# Reading a Nanobody Interface on a PaaI Family Thioesterase

The surface covered here is a mixed one. Strands in the middle offer nonpolar side chains and small hydroxyl-bearing ones, while helices and loops around them add charge. It belongs to a PaaI family thioesterase from Alphaproteobacteria, and the binder is a nanobody. Enzymes of this family split thioester bonds, typically in molecules attached to coenzyme A.

The structures and the verdicts on binding are all computed estimates of interface quality, and no experiment stands behind them.

Target sequence: MTNEEFVDLLNRHPQPCATTLGQTLITVDQEAGRALSTFVAKPEFCHSKIIVQGGFLTGMVDTVMTQALFAIMGLDFVVPTLELKVSFLAPANPGILRGEGEVLRHGKHIAFLEGTLFNEGGAKLVRASATVRIFPKPPRN

Starting nanobody: EVQLVESGGGVVQPGGSLRLSCVASRISVSKNQMAWYRQTPGNQRDWLATIAPNGEPDYADSVKGRFTVSRDNAKNTVYLQMNSLRPEDTALYYCRDLTYDYWGQGTLVTVSS

The predicted pose of the binder on its target:
Amino acid sequence: MTNEEFVDLLNRHPQPCATTLGQTLITVDQEAGRALSTFVAKPEFCHSKIIVQGGFLTGMVDTVMTQALFAIMGLDFVVPTLELKVSFLAPANPGILRGEGEVLRHGKHIAFLEGTLFNEGGAKLVRASATVRIFPKPPRN
Amino acid sequence: EVQLVESGGGVVQPGGSLRLSCVASRISVSKNQMAWYRQTPGNQRDWLATIAPNGEPDYADSVKGRFTVSRDNAKNTVYLQMNSLRPEDTALYYCRDLTYDYWGQGTLVTVSS
Repeated sequence: MTNEEFVDLLNRHPQPCATTLGQTLITVDQEAGRALSTFVAKPEFCHSKIIVQGGFLTGMVDTVMTQALFAIMGLDFVVPTLELKVSFLAPANPGILRGEGEVLRHGKHIAFLEGTLFNEGGAKLVRASATVRIFPKPPRN
Repeated sequence: EVQLVESGGGVVQPGGSLRLSCVASRISVSKNQMAWYRQTPGNQRDWLATIAPNGEPDYADSVKGRFTVSRDNAKNTVYLQMNSLRPEDTALYYCRDLTYDYWGQGTLVTVSS
């Protein structure tokens, strides 16, 4: 599967949470384990008039990091997050955000991921790291 | 060479309606995230609406309920239906391909009495 075919597949059949977060995958690098996405920070994600709650930003960066892992490993795995650390570097407002995810290292059972969110001007809003467990999906009947 | 060509701008009275079109070449509007922005003099371009590859739309608060983004995949065209127009909607309106970061040249909308 080419990088473009992987992107097309995920964008045609997004997970419900990706739809909620307004995610569209832009590119992947299946060799390096990288993903680049946009997100729509919706007004209803704000805890005040114009400031997006950190939990929604956490969901965004978690998603793009996980997609970087799927890019390198394929989709026949379940990858629950074991630990997620998020640093909130600047306030986020409703509008278009960009996210980058990267696999730092993966083995058979564990992966280490990093991710960053940016506003449209290129300012860093979030920096995150994650440890995820890797399970094969159950076989079909 | 990707091209995005907006059309349908013009002068309209407050409360009126206008439909903008964005015809794309060299990219597929069905595979890419497409967006509408607007710009007033001396200000940055403001995001208004997106339409995702799966057809899901999203809107800025300032236009939600009044504007509708849609597309026609056969014509490779994205639309912005603008209803209940107000003088503050006067701006240059841009189509943008968010996936590859291409912009159109813009079409002017003027809402005045």

Residues are numbered sequentially along each chain as shown, not by an antibody scheme.

In the starting model, binder Trp47 lay against target Val40, Gly95 and Ile96, and binder Leu98 also covered Ile96. Charged pairs surrounded them: binder Lys31 with target Asp8, Asp58 with Lys42, Lys64 with Glu44, and Arg96 with Glu120. Binder Tyr37 added a hydrogen bond to Glu120, and Asp61 rested on Pro43. This design was the first baseline.

## 1. Q33L

Gln33 sits in CDR1. It packed against target Thr24 and hydrogen-bonded to target Thr38. The mutation put leucine there.

According to the prediction, Q33L made the binder much worse at holding the target, so the baseline stayed put. The mutant had no reliable modelled placement, leaving its new contacts unknown. A likely reason is that leucine, though similar in size, cannot hydrogen-bond to Thr38 through its side chain.

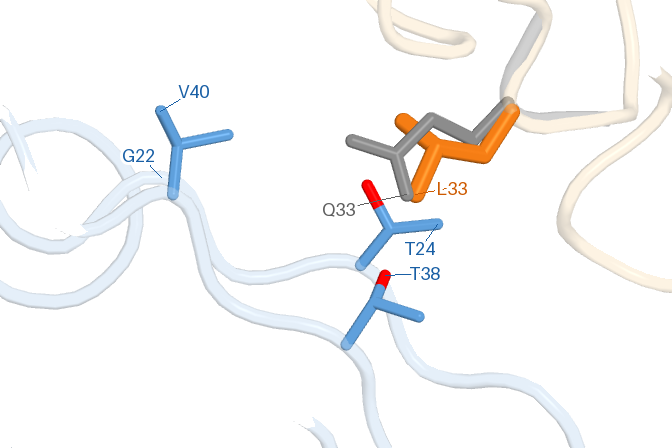
Q33L laid onto the baseline's pose, with the old side chain in gray, the new one in orange and target residues Gly22, Thr24, Thr38 and Val40 in blue. In every panel, a dashed line is a polar contact in that particular model; the text goes by what most predictions agree on, which may be fewer bonds.

## 2. P53G

Pro53, in CDR2, packed on target Asn11 and Thr24. Glycine removes its side chain entirely.

Predicted binding of this binder to the target, given P53G, dropped sharply, and the starting design remained the baseline. The model did not settle on a dependable pose. Presumably the loss of proline's nonpolar ring left Asn11 and Thr24 poorly covered.

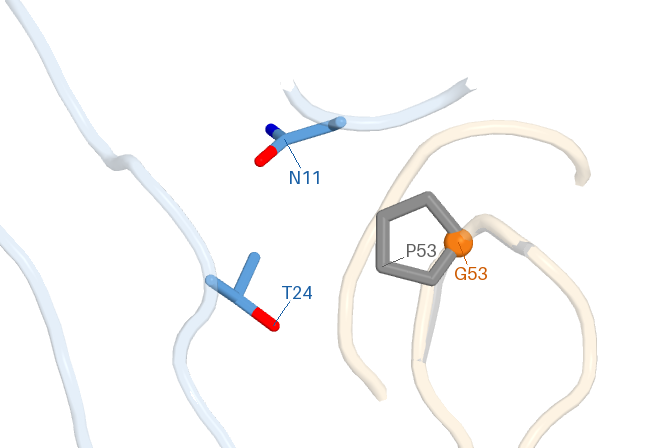
P53G laid onto the baseline's pose, beside target residues Asn11 and Thr24.

## 3. L98N + D101G

Both mutations fall in CDR3. Leu98 packed on target Ile96, and its backbone hydrogen-bonded to target Arg98. Asp101 only brushed Arg98.

The way I see it, L98N + D101G was a large predicted loss for binding, and the baseline did not change. The mutant's position on the target was too uncertain to read contacts from. Polar asparagine probably suits Ile96 less well than leucine, and glycine takes away a negative charge near Arg98, but the pair cannot be separated here.

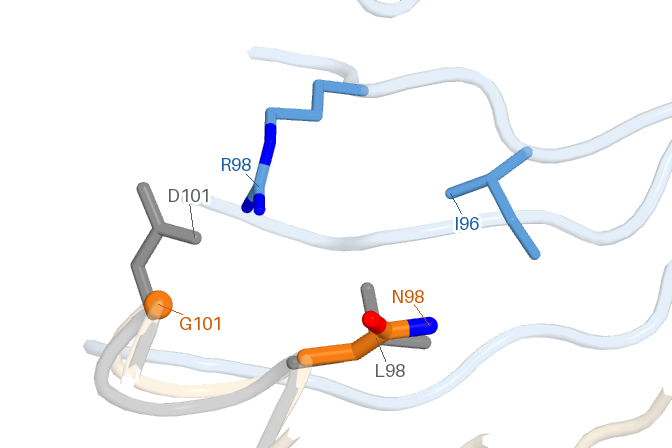
L98N and D101G laid onto the baseline's pose, near target residues Ile96 and Arg98.

## 4. D101F

This mutant changed Asp101 alone, replacing its slight contact with target Arg98 by a phenylalanine.

It was the D101F variant whose binding to the target was assessed here, and that binding was predicted to be far weaker than the baseline's. The starting design was kept. Again there was no trustworthy pose. One plausible reason is the lost negative charge: binder Arg96 already sits close to Arg98, so an acidic neighbor may help offset two like charges.

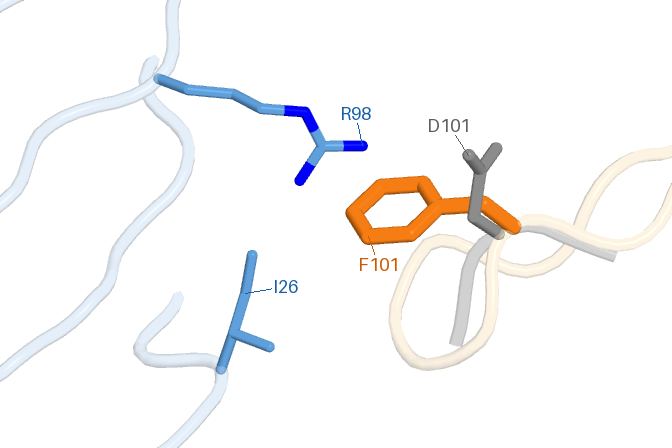
D101F laid onto the baseline's pose, with target residues Ile26 and Arg98.

## 5. T99L

Thr99, also in CDR3, made only marginal contact with target Ile26. Leucine is larger and fully nonpolar.

Carrying T99L, the binder was predicted to attach to the target less firmly, a plain loss rather than a large one. The baseline was unchanged. Leu99 did pack on Ile26 in the model, so the contacts do not explain the result.

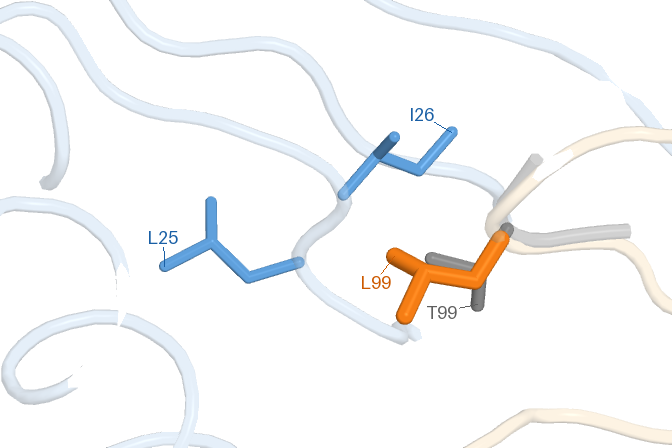
T99L near target residues Leu25 and Ile26.

## 6. P53Y

Back in CDR2, the proline resting on target Asn11 and Thr24 became tyrosine, a much bigger aromatic residue.

According to the prediction, P53Y made the binder much worse at holding the target, and the baseline held. No firm placement emerged for the mutant. Tyrosine is probably too bulky for a spot that proline filled compactly.

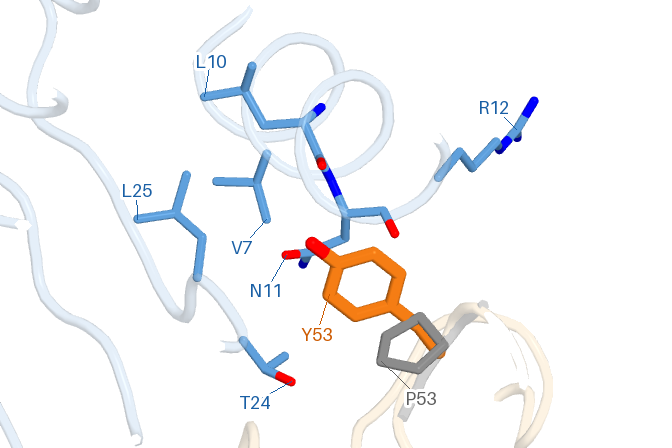
P53Y laid onto the baseline's pose, among target residues Val7, Leu10, Asn11, Arg12, Thr24 and Leu25.

## 7. P53H

Histidine took the same position, again in place of proline's packing on target Asn11 and Thr24.

Predicted binding of this binder to the target, given P53H, fell by a wide margin, so the starting design stayed the baseline. The modelled pose was not dependable. Histidine is both larger and more polar than proline, and either property could have hurt.

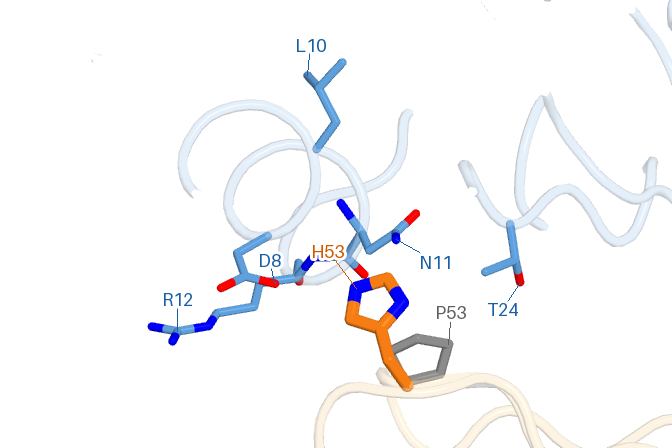
P53H laid onto the baseline's pose, among target residues Asp8, Leu10, Asn11, Arg12 and Thr24.

## 8. P53S

Serine is small, like proline, but carries a hydroxyl instead of a nonpolar ring. The contacts at stake were again target Asn11 and Thr24.

The way I see it, P53S was a large predicted loss for binding, and the baseline carried on as before. The mutant's contacts could not be read with confidence. Small size alone seems not to be enough; the nonpolar ring probably matters too.

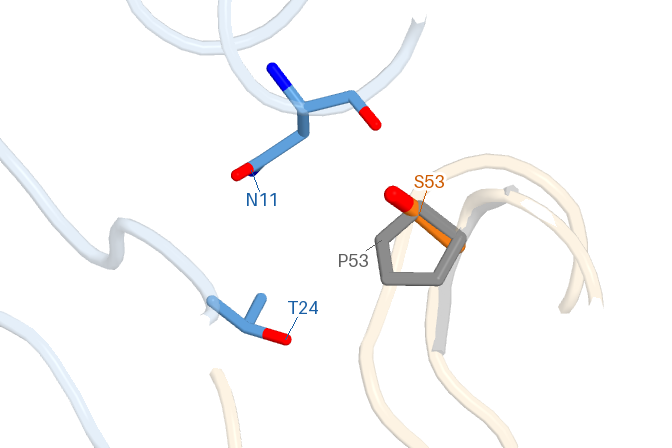
P53S laid onto the baseline's pose, beside target residues Asn11 and Thr24.

## 9. E56Q

Glu56 in CDR2 packed on target Thr19. Glutamine keeps nearly the same size and shape but drops the negative charge.

It was the E56Q variant whose binding to the target was assessed here, and that binding was predicted to be stronger than the baseline's. E56Q therefore became part of the new baseline. Gln56 kept the packing on Thr19 and added a side-chain hydrogen bond to that residue's backbone. A neutral amide probably suits this polar spot better than a full charge.

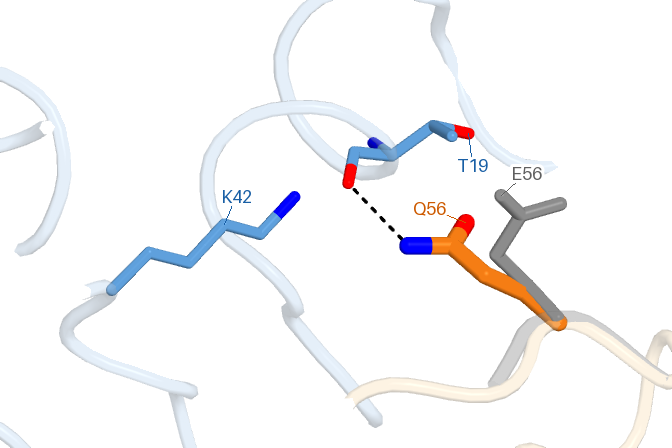
E56Q near target residues Thr19 and Lys42.

## 10. P53K + L98F

This mutant changed two loops of the new baseline. Pro53 packed on target Asn11 and Thr24; Leu98 packed on target Ile96 and made its backbone hydrogen bond to Arg98.

Carrying P53K + L98F, the binder was predicted to attach to the target far less firmly, and the E56Q design remained the baseline. No usable pose came with it. Lysine swaps a compact nonpolar residue for a long charged one, while phenylalanine is bulkier than leucine; which did more harm is unknown.

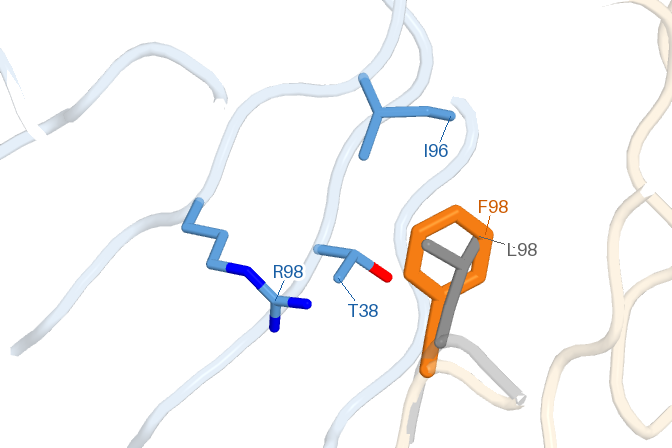
L98F laid onto the baseline's pose, near target residues Thr38, Ile96 and Arg98.

## 11. D58N + Y100S

Asp58 in CDR2 packed on target Val40 and formed a salt bridge with target Lys42. Tyr100 in CDR3 had no steady contact with the target.

According to the prediction, D58N + Y100S made the binder better at holding the target, and both mutations entered the baseline. Asn58 kept its packing on Val40 but gave up the salt bridge, and Ser100 still touched nothing steadily. Gln33 gained a hydrogen bond to target Thr24. That may have helped, but the contacts do not fully explain the gain or show which mutation drove it.

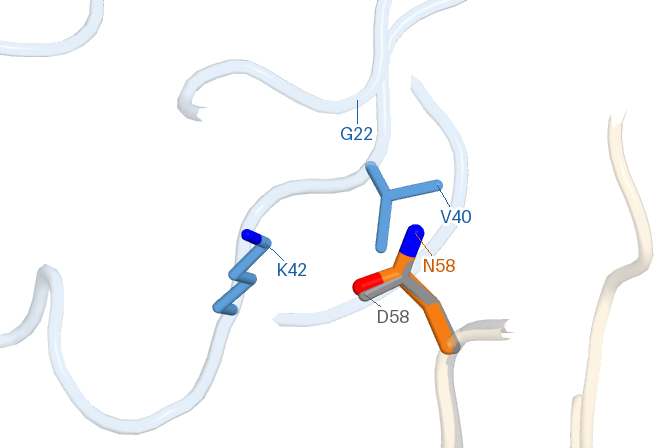
D58N near target residues Gly22, Val40 and Lys42.

## 12. T99N

In this baseline, Thr99 packed on target Ile26. Asparagine is also modest in size, and more polar.

Predicted binding of this binder to the target, given T99N, stayed about level, and the baseline was left alone. Asn99 still packed on Ile26, and binder Lys31 now packed on target Asp8. Keeping the Ile26 contact probably accounts for the small effect.

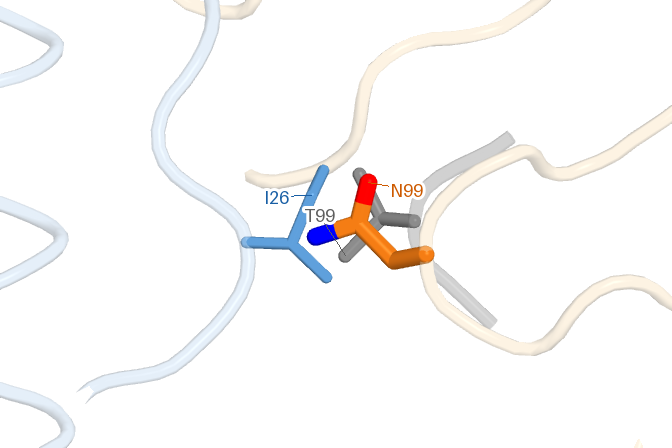
T99N beside target residue Ile26.

## 13. P53Q

Pro53 still packed on target Asn11 and Thr24. Glutamine is longer, flexible and polar.

The way I see it, P53Q was a large predicted loss for binding, and the baseline stood. Gln53 hardly met Asn11 or Thr24. Gln56 also lost its hydrogen bond to Thr19's backbone, and Thr99 its packing on Ile26. A flexible polar chain seems a poor stand-in for proline's rigid ring.

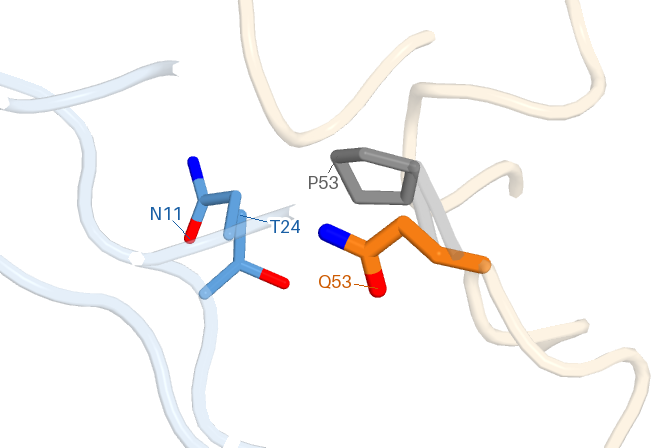
P53Q beside target residues Asn11 and Thr24.

## 14. N58I + L98K

Asn58 packed on target Val40. Leu98 covered target Ile96 and held Arg98 through its backbone.

It was the N58I + L98K variant whose binding to the target was assessed here, and that binding was predicted to be far weaker than the baseline's, which was retained. Its pose was too doubtful to interpret. Lysine brings a positive charge close to Arg98, a likely source of repulsion, though the share owed to N58I is unknown.

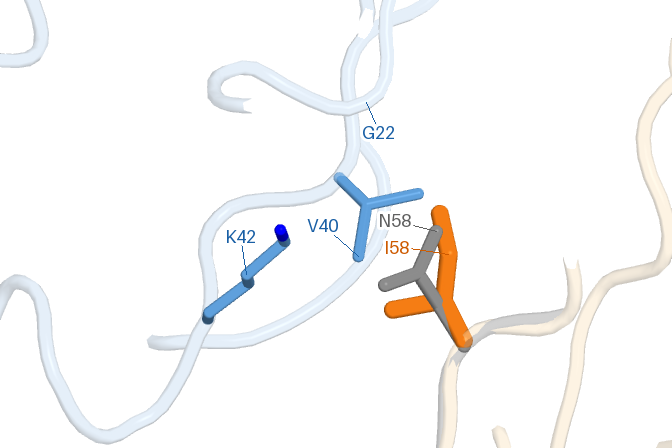
N58I laid onto the baseline's pose, near target residues Gly22, Val40 and Lys42.

## 15. P53T

Threonine is close to proline in size but has a hydroxyl and no ring. The contacts in question were once more target Asn11 and Thr24.

Carrying P53T, the binder was predicted to attach to the target far less firmly, and the baseline did not move. Thr53 made only faint contact with both target residues. Similar bulk evidently did not replace the nonpolar ring.

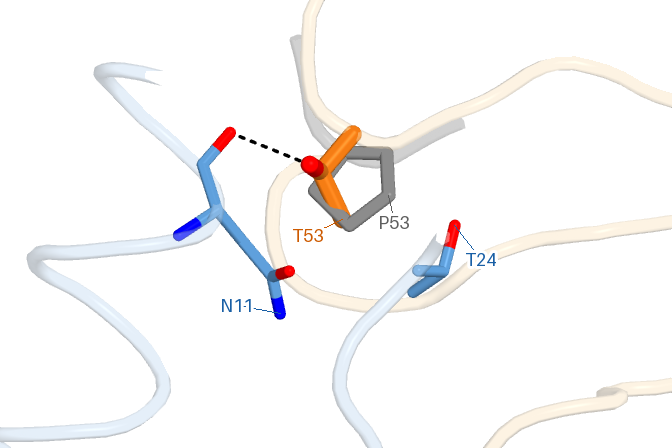
P53T beside target residues Asn11 and Thr24.

## The overall best

The best design carried E56Q + D58N + Y100S, and its binding was predicted to be far stronger than the starting nanobody's.

Final nanobody: EVQLVESGGGVVQPGGSLRLSCVASRISVSKNQMAWYRQTPGNQRDWLATIAPNGQPNYADSVKGRFTVSRDNAKNTVYLQMNSLRPEDTALYYCRDLTSDYWGQGTLVTVSS

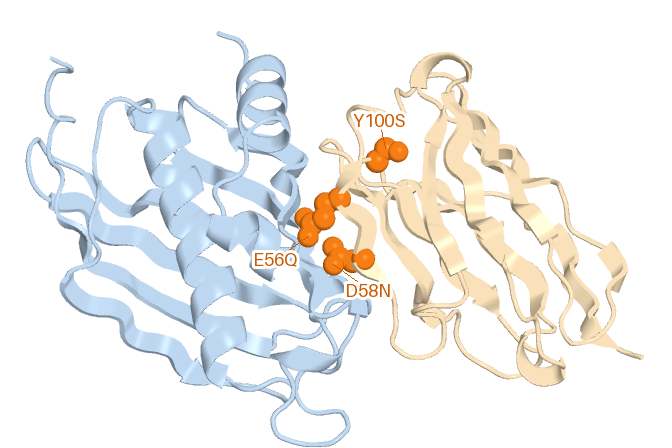
The whole final complex, with the target in pale blue, the binder in pale orange and the side chains that differ from the start as orange spheres.

## What this target wants from a binder

The predictions favor proline at binder position 53, against target Asn11 and Thr24. Glycine, serine, threonine, glutamine, histidine and tyrosine all fared far worse there, as did lysine alongside L98F. A compact, rigid, nonpolar ring is the reading that fits them all.

At position 33, they favor a side chain that can hydrogen-bond to Thr24 and Thr38; leucine was a poor substitute. At 56, neutral glutamine suits Thr19 better than glutamate.

Leucine at 98 looks right for Ile96. Asparagine, phenylalanine and lysine all came with large losses, but always beside a second mutation, so that lesson is less certain. Aspartate at 101 seems worth keeping near Arg98, and extra positive charge there is best avoided. Position 99 tolerated asparagine but not leucine, so added nonpolar bulk is no safe bet even beside Ile26.

Asparagine at 58 sat within a winning pair, which suggests that the salt bridge to Lys42 is dispensable, without proving that losing it helps. Trp47 on Val40, Gly95 and Ile96, Tyr37 and Arg96 at Glu120, and Lys64 at Glu44 were never varied. They remained in the best model, and keeping them is the cautious choice.